User: What is the target, and where does the binder sit?

Reply: It is a heme-binding protein from Oceanospirillaceae, possibly a single domain of it. The site spans helices and loops, with hydrophobic side chains bordered by charged ones.

User: Here is the target sequence: MTRLTDLQIRQMLSKAVEKAEEIGVQICVAVVDDGANLQGFLRMDKARLGPVDVSQRKAKTALYFHADTGDFGKVMREAHLTGIELIGGGLTGFAGGLPIRMDGEVIGGIGVSGATAEQDKEVAEYALQVLLQ

And the starting 81-residue minibinder: SDKIKRMYKRAAAAFRKYPNPKYYALFQRIFRTLQKLERKADNGDGDEETDKEIEILRRMLKILVRFFKGDDDDDDDDDDD

The predicted pose of the binder on its target:
């Protein structure tokens, strides 16, 4: 079974902070495994409190639906599926969550919160570049 | 579409056993939306966004069915789709 290593998780958290600092934002970043169990979390010193929970919800949502959480949210709104986000202990349709893929398989999820939805996604995308090596 | 019809029948059976009007309404809306988008793709009117939306909706049906069946049978969902 392909699994994220603790080194890969630490590197993803570090890359998220690096990008966030570069673009001048304060965020929380969460990484979950294929069972939606929290594997890594980091709150930047000045990140607001709400992103603590939201980053984890984004990670879980991306895992469950094998999709960018912005895309999940767009489908949810356009198809009038309000209420579906209550499944699984709470999900979110805001961008900033991405599935973690290795060898074509979704093995986890990453979620970033604290900035704009586009900035959250940018940070998450950068963090995932660790897995390209 | 035969896979979608099977998913619909499985979900309908679950709702008869464990009625939840709000989740059944969500299930019906997902199913109708999926049928609409599949027809659009079949007619040559679809694009990459349509394909992405179809994939997300299929996952929504799968996840919703799992919650109505319970979590005790996750191993059967590792089969090739």
């Amino acid at each position: 079974m392909t699994r994220l290593t603790d080194l890969q998780i630490r590197q993803m958290l570090s890359k998220a902070v690096e990008k966030a600092e570069e673009i001048g934002v304060q965020i929380c970043v969460a990484v979950v495994d294929d069972g939606a169990n929290l594997q890594g979390f980091l709150r930047m010193d000045k990140a607001r409190l709400g992103p603590v929970d939201v980053s984890q919800r984004k990670a879980k949502t991306a895992l469950y639906f094998h999709a960018d959480t912005g895309d999940f949210g767009k489908v949810m709104r356009e198809a009038h599926l309000t209420g579906i986000e209550l499944i699984g202990g709470g999900l979110t349709g805001f961008a900033g969550g991405l599935p973690i893929r290795m060898d074509g398989e979704v093995i986890g999820g990453i979620g970033v919160s604290g900035a704009t939805a586009e900035q959250d996604k940018e940070v998450a995308e950068y963090a995932l570049q660790v897995l390209l090596q | 579409s035969d896979k979608i019809k099977r998913m619909y029948k499985r979900a309908a059976a679950a709702f008869r056993k464990y009625p939840n009007p709000k989740y059944y309404a969500l299930f019906q809306r997902i199913f109708r939306t999926l049928q609409k988008l599949e027809r659009k793709a079949d007619n040559g009117d679809g694009d990459e966004e349509t394909d992405k939306e179809i994939e997300i909706l299929r996952r929504m049906l799968k996840i919703l069915v799992r919650f109505f069946k319970g979590d005790d049978d996750d191993d059967d969902d590792d089969d090739d789709d």

How do they meet?

Reply: The binder uses its second and third helices. Its I56 and M60 lie against target F72 and V75, its L26 and I30 against target L81, and its E49 and K52 form salt bridges with target K74 and D71. All structures and outcomes here are computed predictions, with nothing measured. Each round makes replacements in the best binder so far, the incumbent.

User: What does R29->T + E49->H + M60->H do?

Reply: It comes out far behind in the prediction, with no reliable pose. In the incumbent, R29 hydrogen-bonds to the backbone of target H80, E49 pairs with target K74, and M60 nestles among target F65, F72, V75, L81 and I84. Polar histidine plausibly suits that greasy pocket poorly, though the effects cannot be separated.

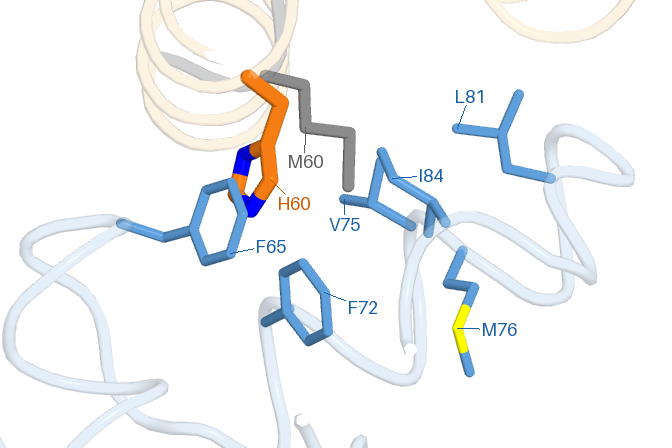
M60->H, overlaid on the earlier pose near target F65, F72 and L81, with the old side chain gray, the new orange and target residues blue. Here and below, any dashes link polar atoms that lie close in one sampled model; some don't hold up in repeat predictions, and the text doesn't count them.

User: And I56->V + R59->M + I63->A?

Reply: This is far inferior by the score, and its placement is uncertain. Shortening I56 and I63 probably thins the packing against target F72 and F65, respectively. Methionine also cannot reproduce R59's hydrogen bonds to target H66 and the Y64 backbone.

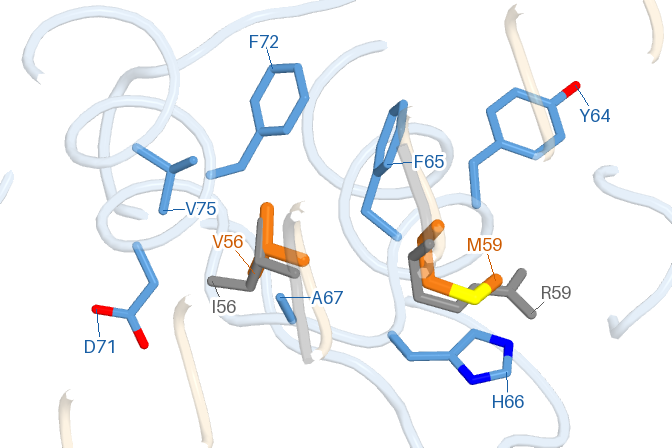
I56->V and R59->M near target F65, H66 and F72.

User: How about Y23->R + L57->H?

Reply: The pair comes out behind. Y23 rests on target I87 and L57 on target V75, whereas their more polar successors only graze those partners. Binder L64 gains contact with I87, but binder T33, K52 and E53 lose packing, suggesting a looser fit.

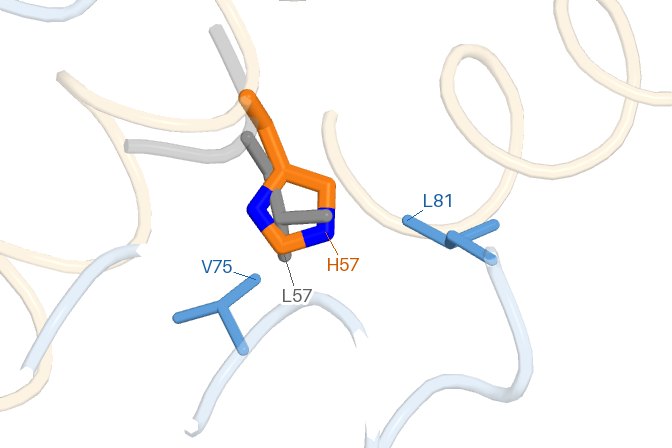
L57->H beside target V75 and L81.

User: What about R29->S + E53->S + F67->W?

Reply: The prediction is about level. The serines give up the hydrogen bond to target H80 and most contact with target V75, while tryptophan extends from target I87 and G88 to Y64 and L91. Gains may offset losses, but R29 appears dispensable here.

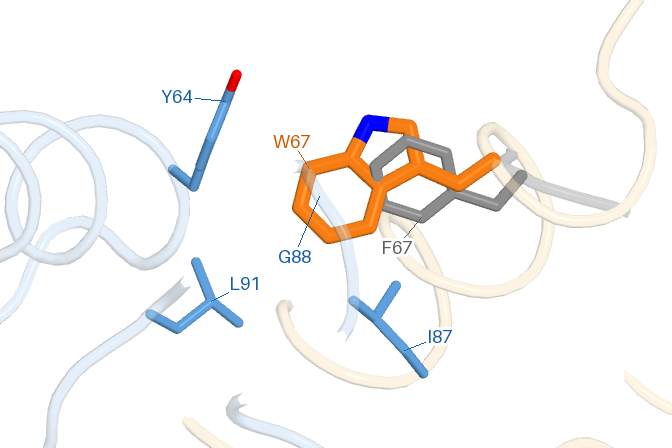
F67->W among target Y64, I87, G88 and L91.

User: How does R29->M + R59->V fare?

Reply: Far behind, without a dependable pose. Both arginines donate hydrogen bonds that these side chains cannot. Since the previous round tolerates losing R29, suspicion falls more on R59 and its hold on target Y64, F65 and H66.

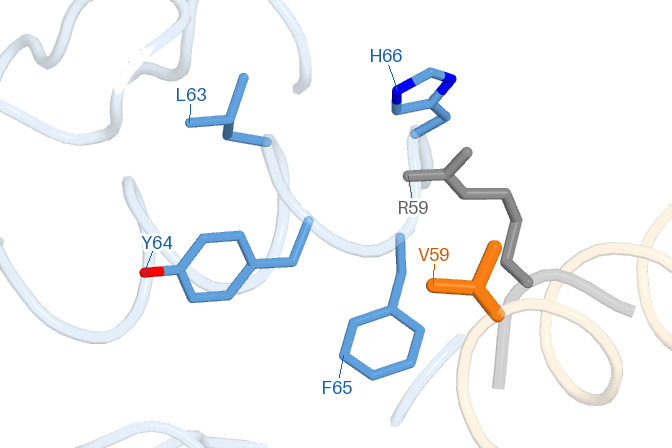
R59->V near target Y64, F65 and H66.

User: What happens with E53->R + M60->I?

Reply: By the score it is inferior. Arginine turns a like-charge encounter with target E78 into a salt bridge, though it sits near positive target K74. Isoleucine stays in the pocket but loses target V75, so a branched chain may fit less well than flexible methionine.

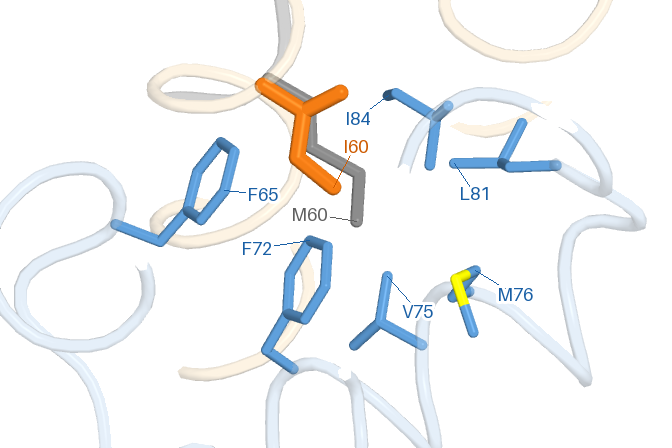
M60->I with target F65, F72, V75 and L81.

User: And F31->M + I63->F?

Reply: This comes out ahead and becomes the incumbent. Where I63 meets only target F65, phenylalanine also reaches Y64, I87, G88 and L91. Binder M60 adds target M76, while R59 loses its bond to the Y64 backbone. Position 31 makes no lasting contact either way, so the ring filling a hydrophobic patch is the likelier cause.

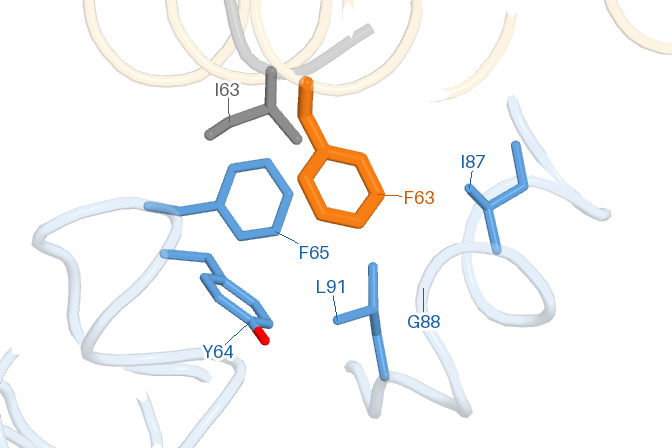
I63->F among target Y64, F65, I87 and L91.

User: What of T33->Y + E48->P + F67->Q?

Reply: The score is essentially unchanged, so none is kept. Tyrosine retains threonine's contact with target A79 and adds packing and a hydrogen bond to target E78. Glutamine still meets target I87, and position 48 stays off the interface. The contacts leave the lack of gain unexplained.

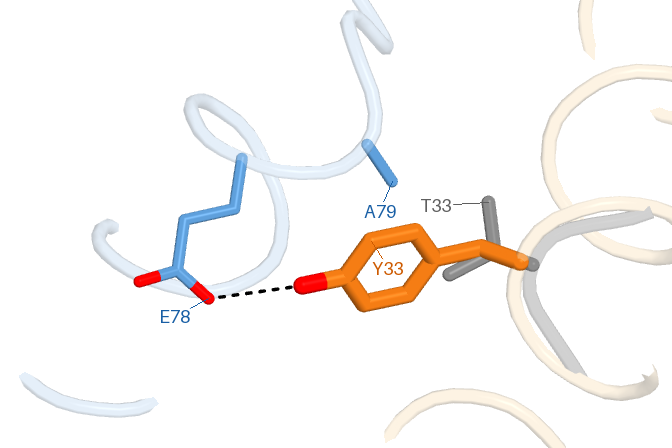
T33->Y beside target E78 and A79.

User: How about R29->W + L57->F + R59->Y?

Reply: It is far inferior by the score, with no trustworthy pose. Bulky rings may crowd the places where R29 meets target H80 and L81 and where L57 meets target V75. R59's hydrogen bond to target H66 is probably lost too.

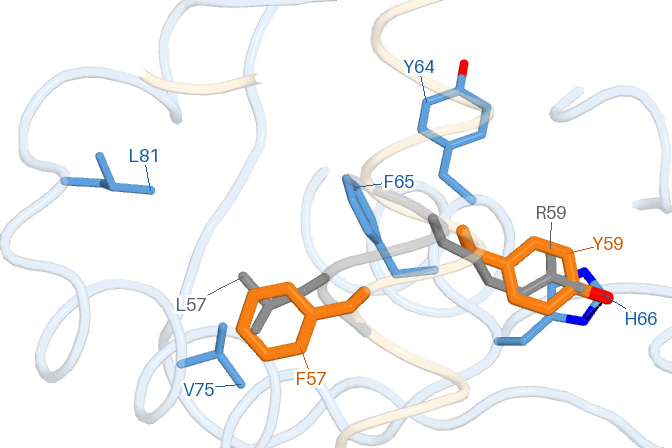
R59->Y and L57->F near target F65, H66 and V75.

User: And R29->H + I30->L + F67->S?

Reply: The prediction puts it far behind and cannot place it reliably. R29 and I30 both lean on target L81, and F67 on target I87. Leucine's different branching and serine's small size could weaken both edges of the interface.

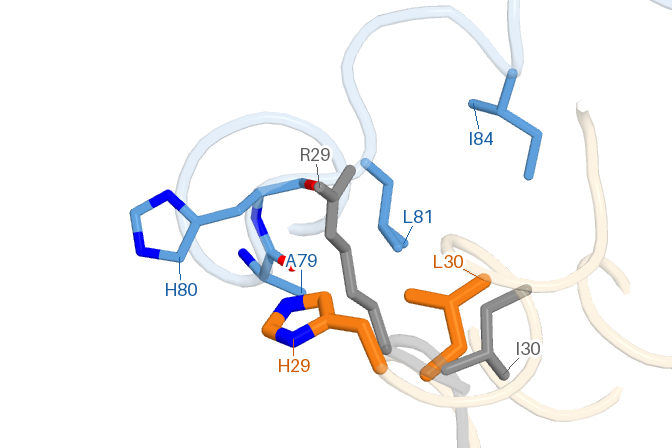
R29->H and I30->L, overlaid on the earlier pose near target H80 and L81.

User: What does L26->I + M60->W + F67->G give?

Reply: A design far inferior by the score, lacking a settled pose. Tryptophan may be too large for M60's pocket. Isoleucine reshapes the contact with target L81 and I84, while glycine removes the side chain against target I87 and tends to destabilize helices.

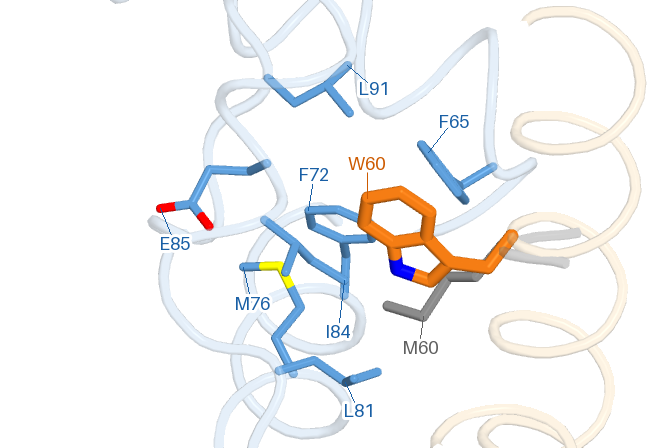
M60->W among target F65, F72, L81 and I84.

User: What about T33->Y + E53->K + L64->V?

Reply: It is superior by the score, and all three carry forward. Tyrosine again hydrogen-bonds to target E78, and lysine replaces repulsion from E78 with a salt bridge, despite nearby target K74. Binder V64 brushes target I84 as well as I87, while M60 loses target M76. Complementing E78 plausibly helps, although neither tyrosine nor a positive charge brings a gain in its earlier combination.

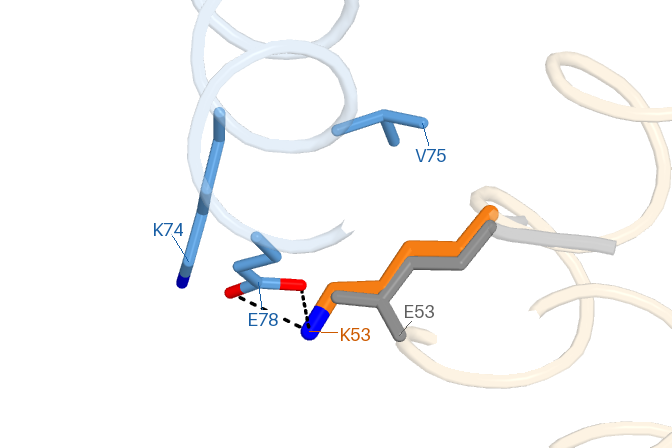
E53->K near target K74, V75 and E78.

User: And R32->K + D79->S?

Reply: The prediction hardly moves, and the incumbent stays. Neither binder position has a persistent target contact before or after, which fits the result.

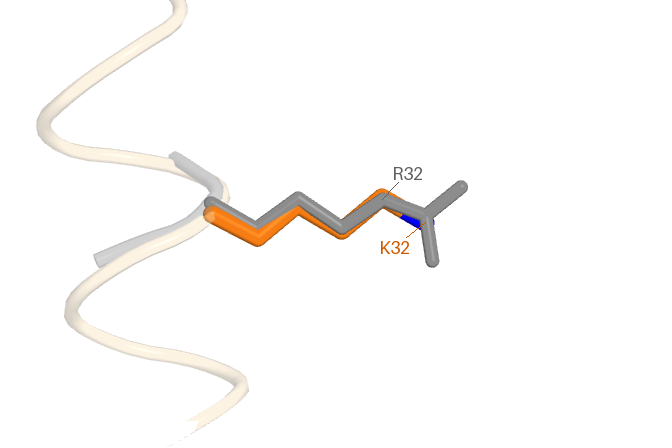
R32->K, with no target residue close enough to draw.

User: How does R39->A + L61->A + F67->Q do?

Reply: It comes out ahead, making it the incumbent. Glutamine keeps target I87 but lets go of G88, and positions 39 and 61 remain off the interface. The contacts do not explain the gain. Alanine might favor the binder's helices, but that is conjecture.

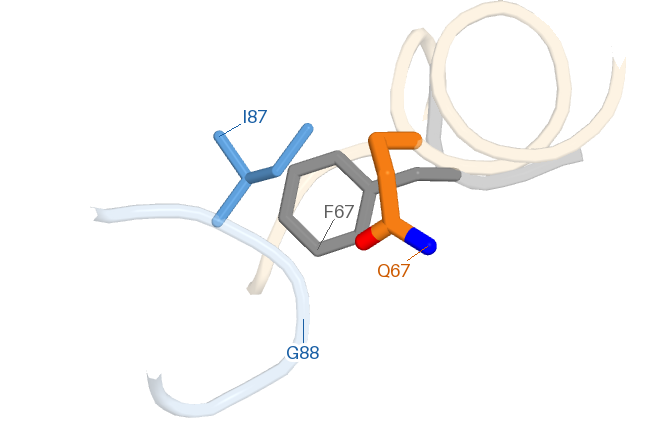
F67->Q beside target I87 and G88.

User: What happens with I30->L + Y33->V + K52->A?

Reply: This falls far behind in the prediction. Valine keeps target A79 but gives up E78, and alanine abandons the salt bridge and packing with target D71. L30 still meets target L81, though binder L26 no longer does. Losing polar links to both acidic residues is a plausible cause.

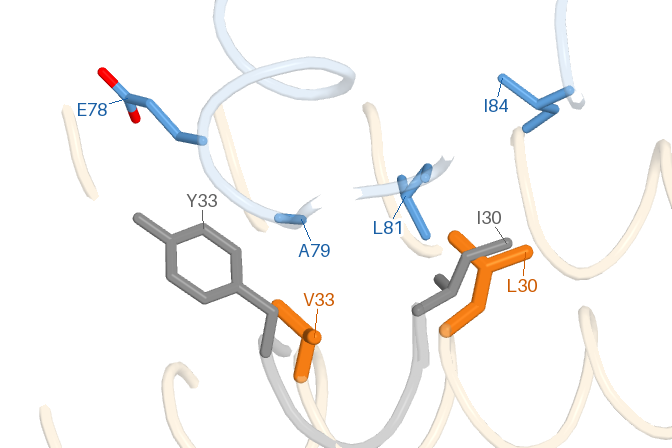
Y33->V and I30->L near target E78, A79 and L81.

User: And L26->M + E49->F + L57->M?

Reply: The score ranks it inferior. M26 trades target L81 for G83, and F49 forfeits the salt bridge with target K74 without finding a partner. M57 reaches beyond target V75 to A79 and L81, apparently too little to compensate.

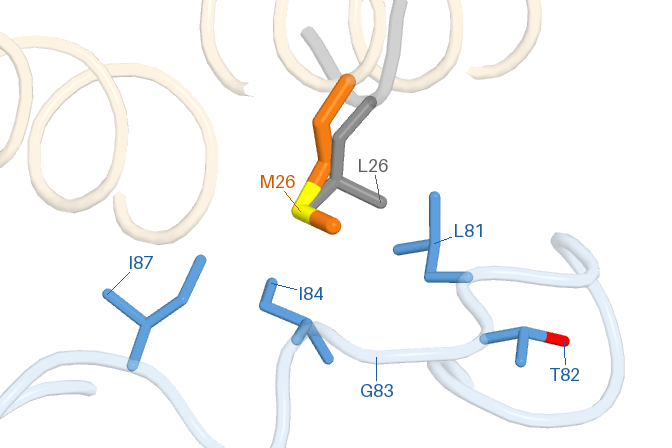
L26->M near target L81, G83 and I84.

User: What about Y33->F + K53->R + Q67->E?

Reply: It comes out behind. Phenylalanine preserves the packing but lacks the hydroxyl that bonds to target E78. Arginine retains the E78 salt bridge yet stops lying against target K74, which also loses its bridge to binder E49. Glutamate shifts from target I87 to G88. These small losses may add up.

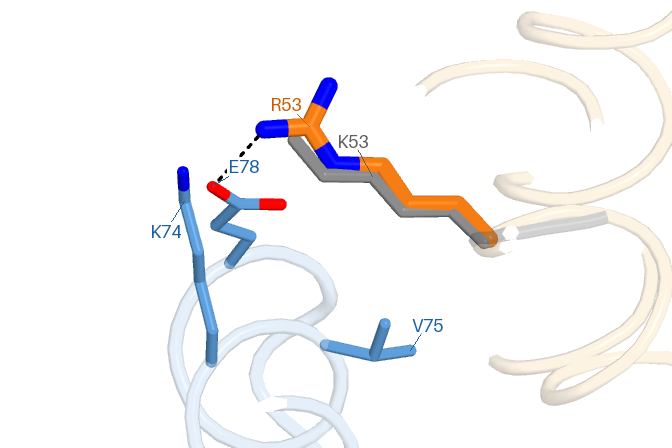
K53->R near target K74, V75 and E78.

User: And L26->A + L57->F + R59->A?

Reply: By the score it is far inferior, with no credible pose. The alanines remove side chains that engage target L81 and I84 on one side and F65 and H66 on the other. Phenylalanine may again crowd target V75.

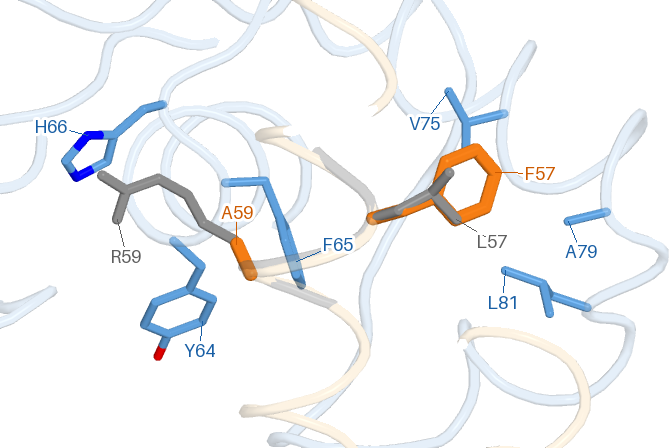
R59->A and L57->F, overlaid on the earlier pose near target F65, H66 and V75.

User: Which design is best overall?

Reply: The incumbent carrying F31->M + T33->Y + R39->A + E53->K + L61->A + I63->F + L64->V + F67->Q. It is far superior to the start by the score, with a confidently predicted interface.

Its sequence is: SDKIKRMYKRAAAAFRKYPNPKYYALFQRIMRYLQKLEAKADNGDGDEETDKKIEILRRMAKFVVRQFKGDDDDDDDDDDD

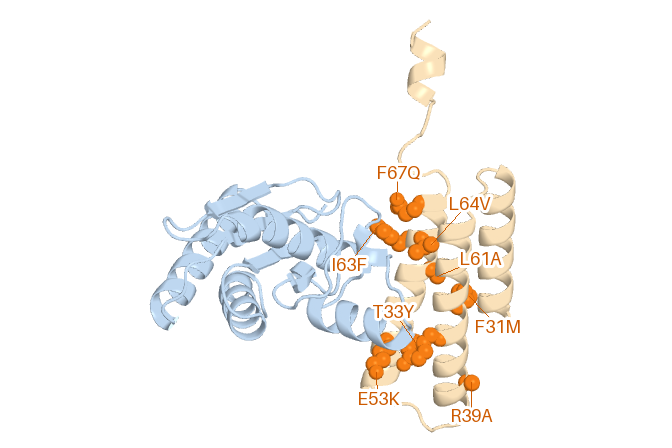
The final complex, with the target pale blue, the binder pale orange and side chains that differ from the start as orange spheres.

User: What does this target want from a binder?

Reply: The predictions favor a closely fitted hydrophobic center. Binder I56, L57 and M60 cover target V75, with flexible M60 reaching F65, F72, L81 and I84. An aromatic ring at binder 63 spans target Y64, F65, I87 and L91, while binder Y23, L26 and I30 cover target I87, I84 and L81.

Around that center, they favor polar partners: binder R59 for target H66, K52 for target D71, E49 for target K74, and Y33 and K53 for target E78. Binder position 67 is more forgiving, accepting phenylalanine, tryptophan or glutamine.

Because replacements come in groups, individual blame remains an inference. Still, every variant replacing R59 or I30 comes out far behind, and every one replacing L26, L57 or M60 also loses. The predictions argue against changing the size or branching of those side chains, putting polar groups in the hydrophobic center, or stripping the salt bridges around it.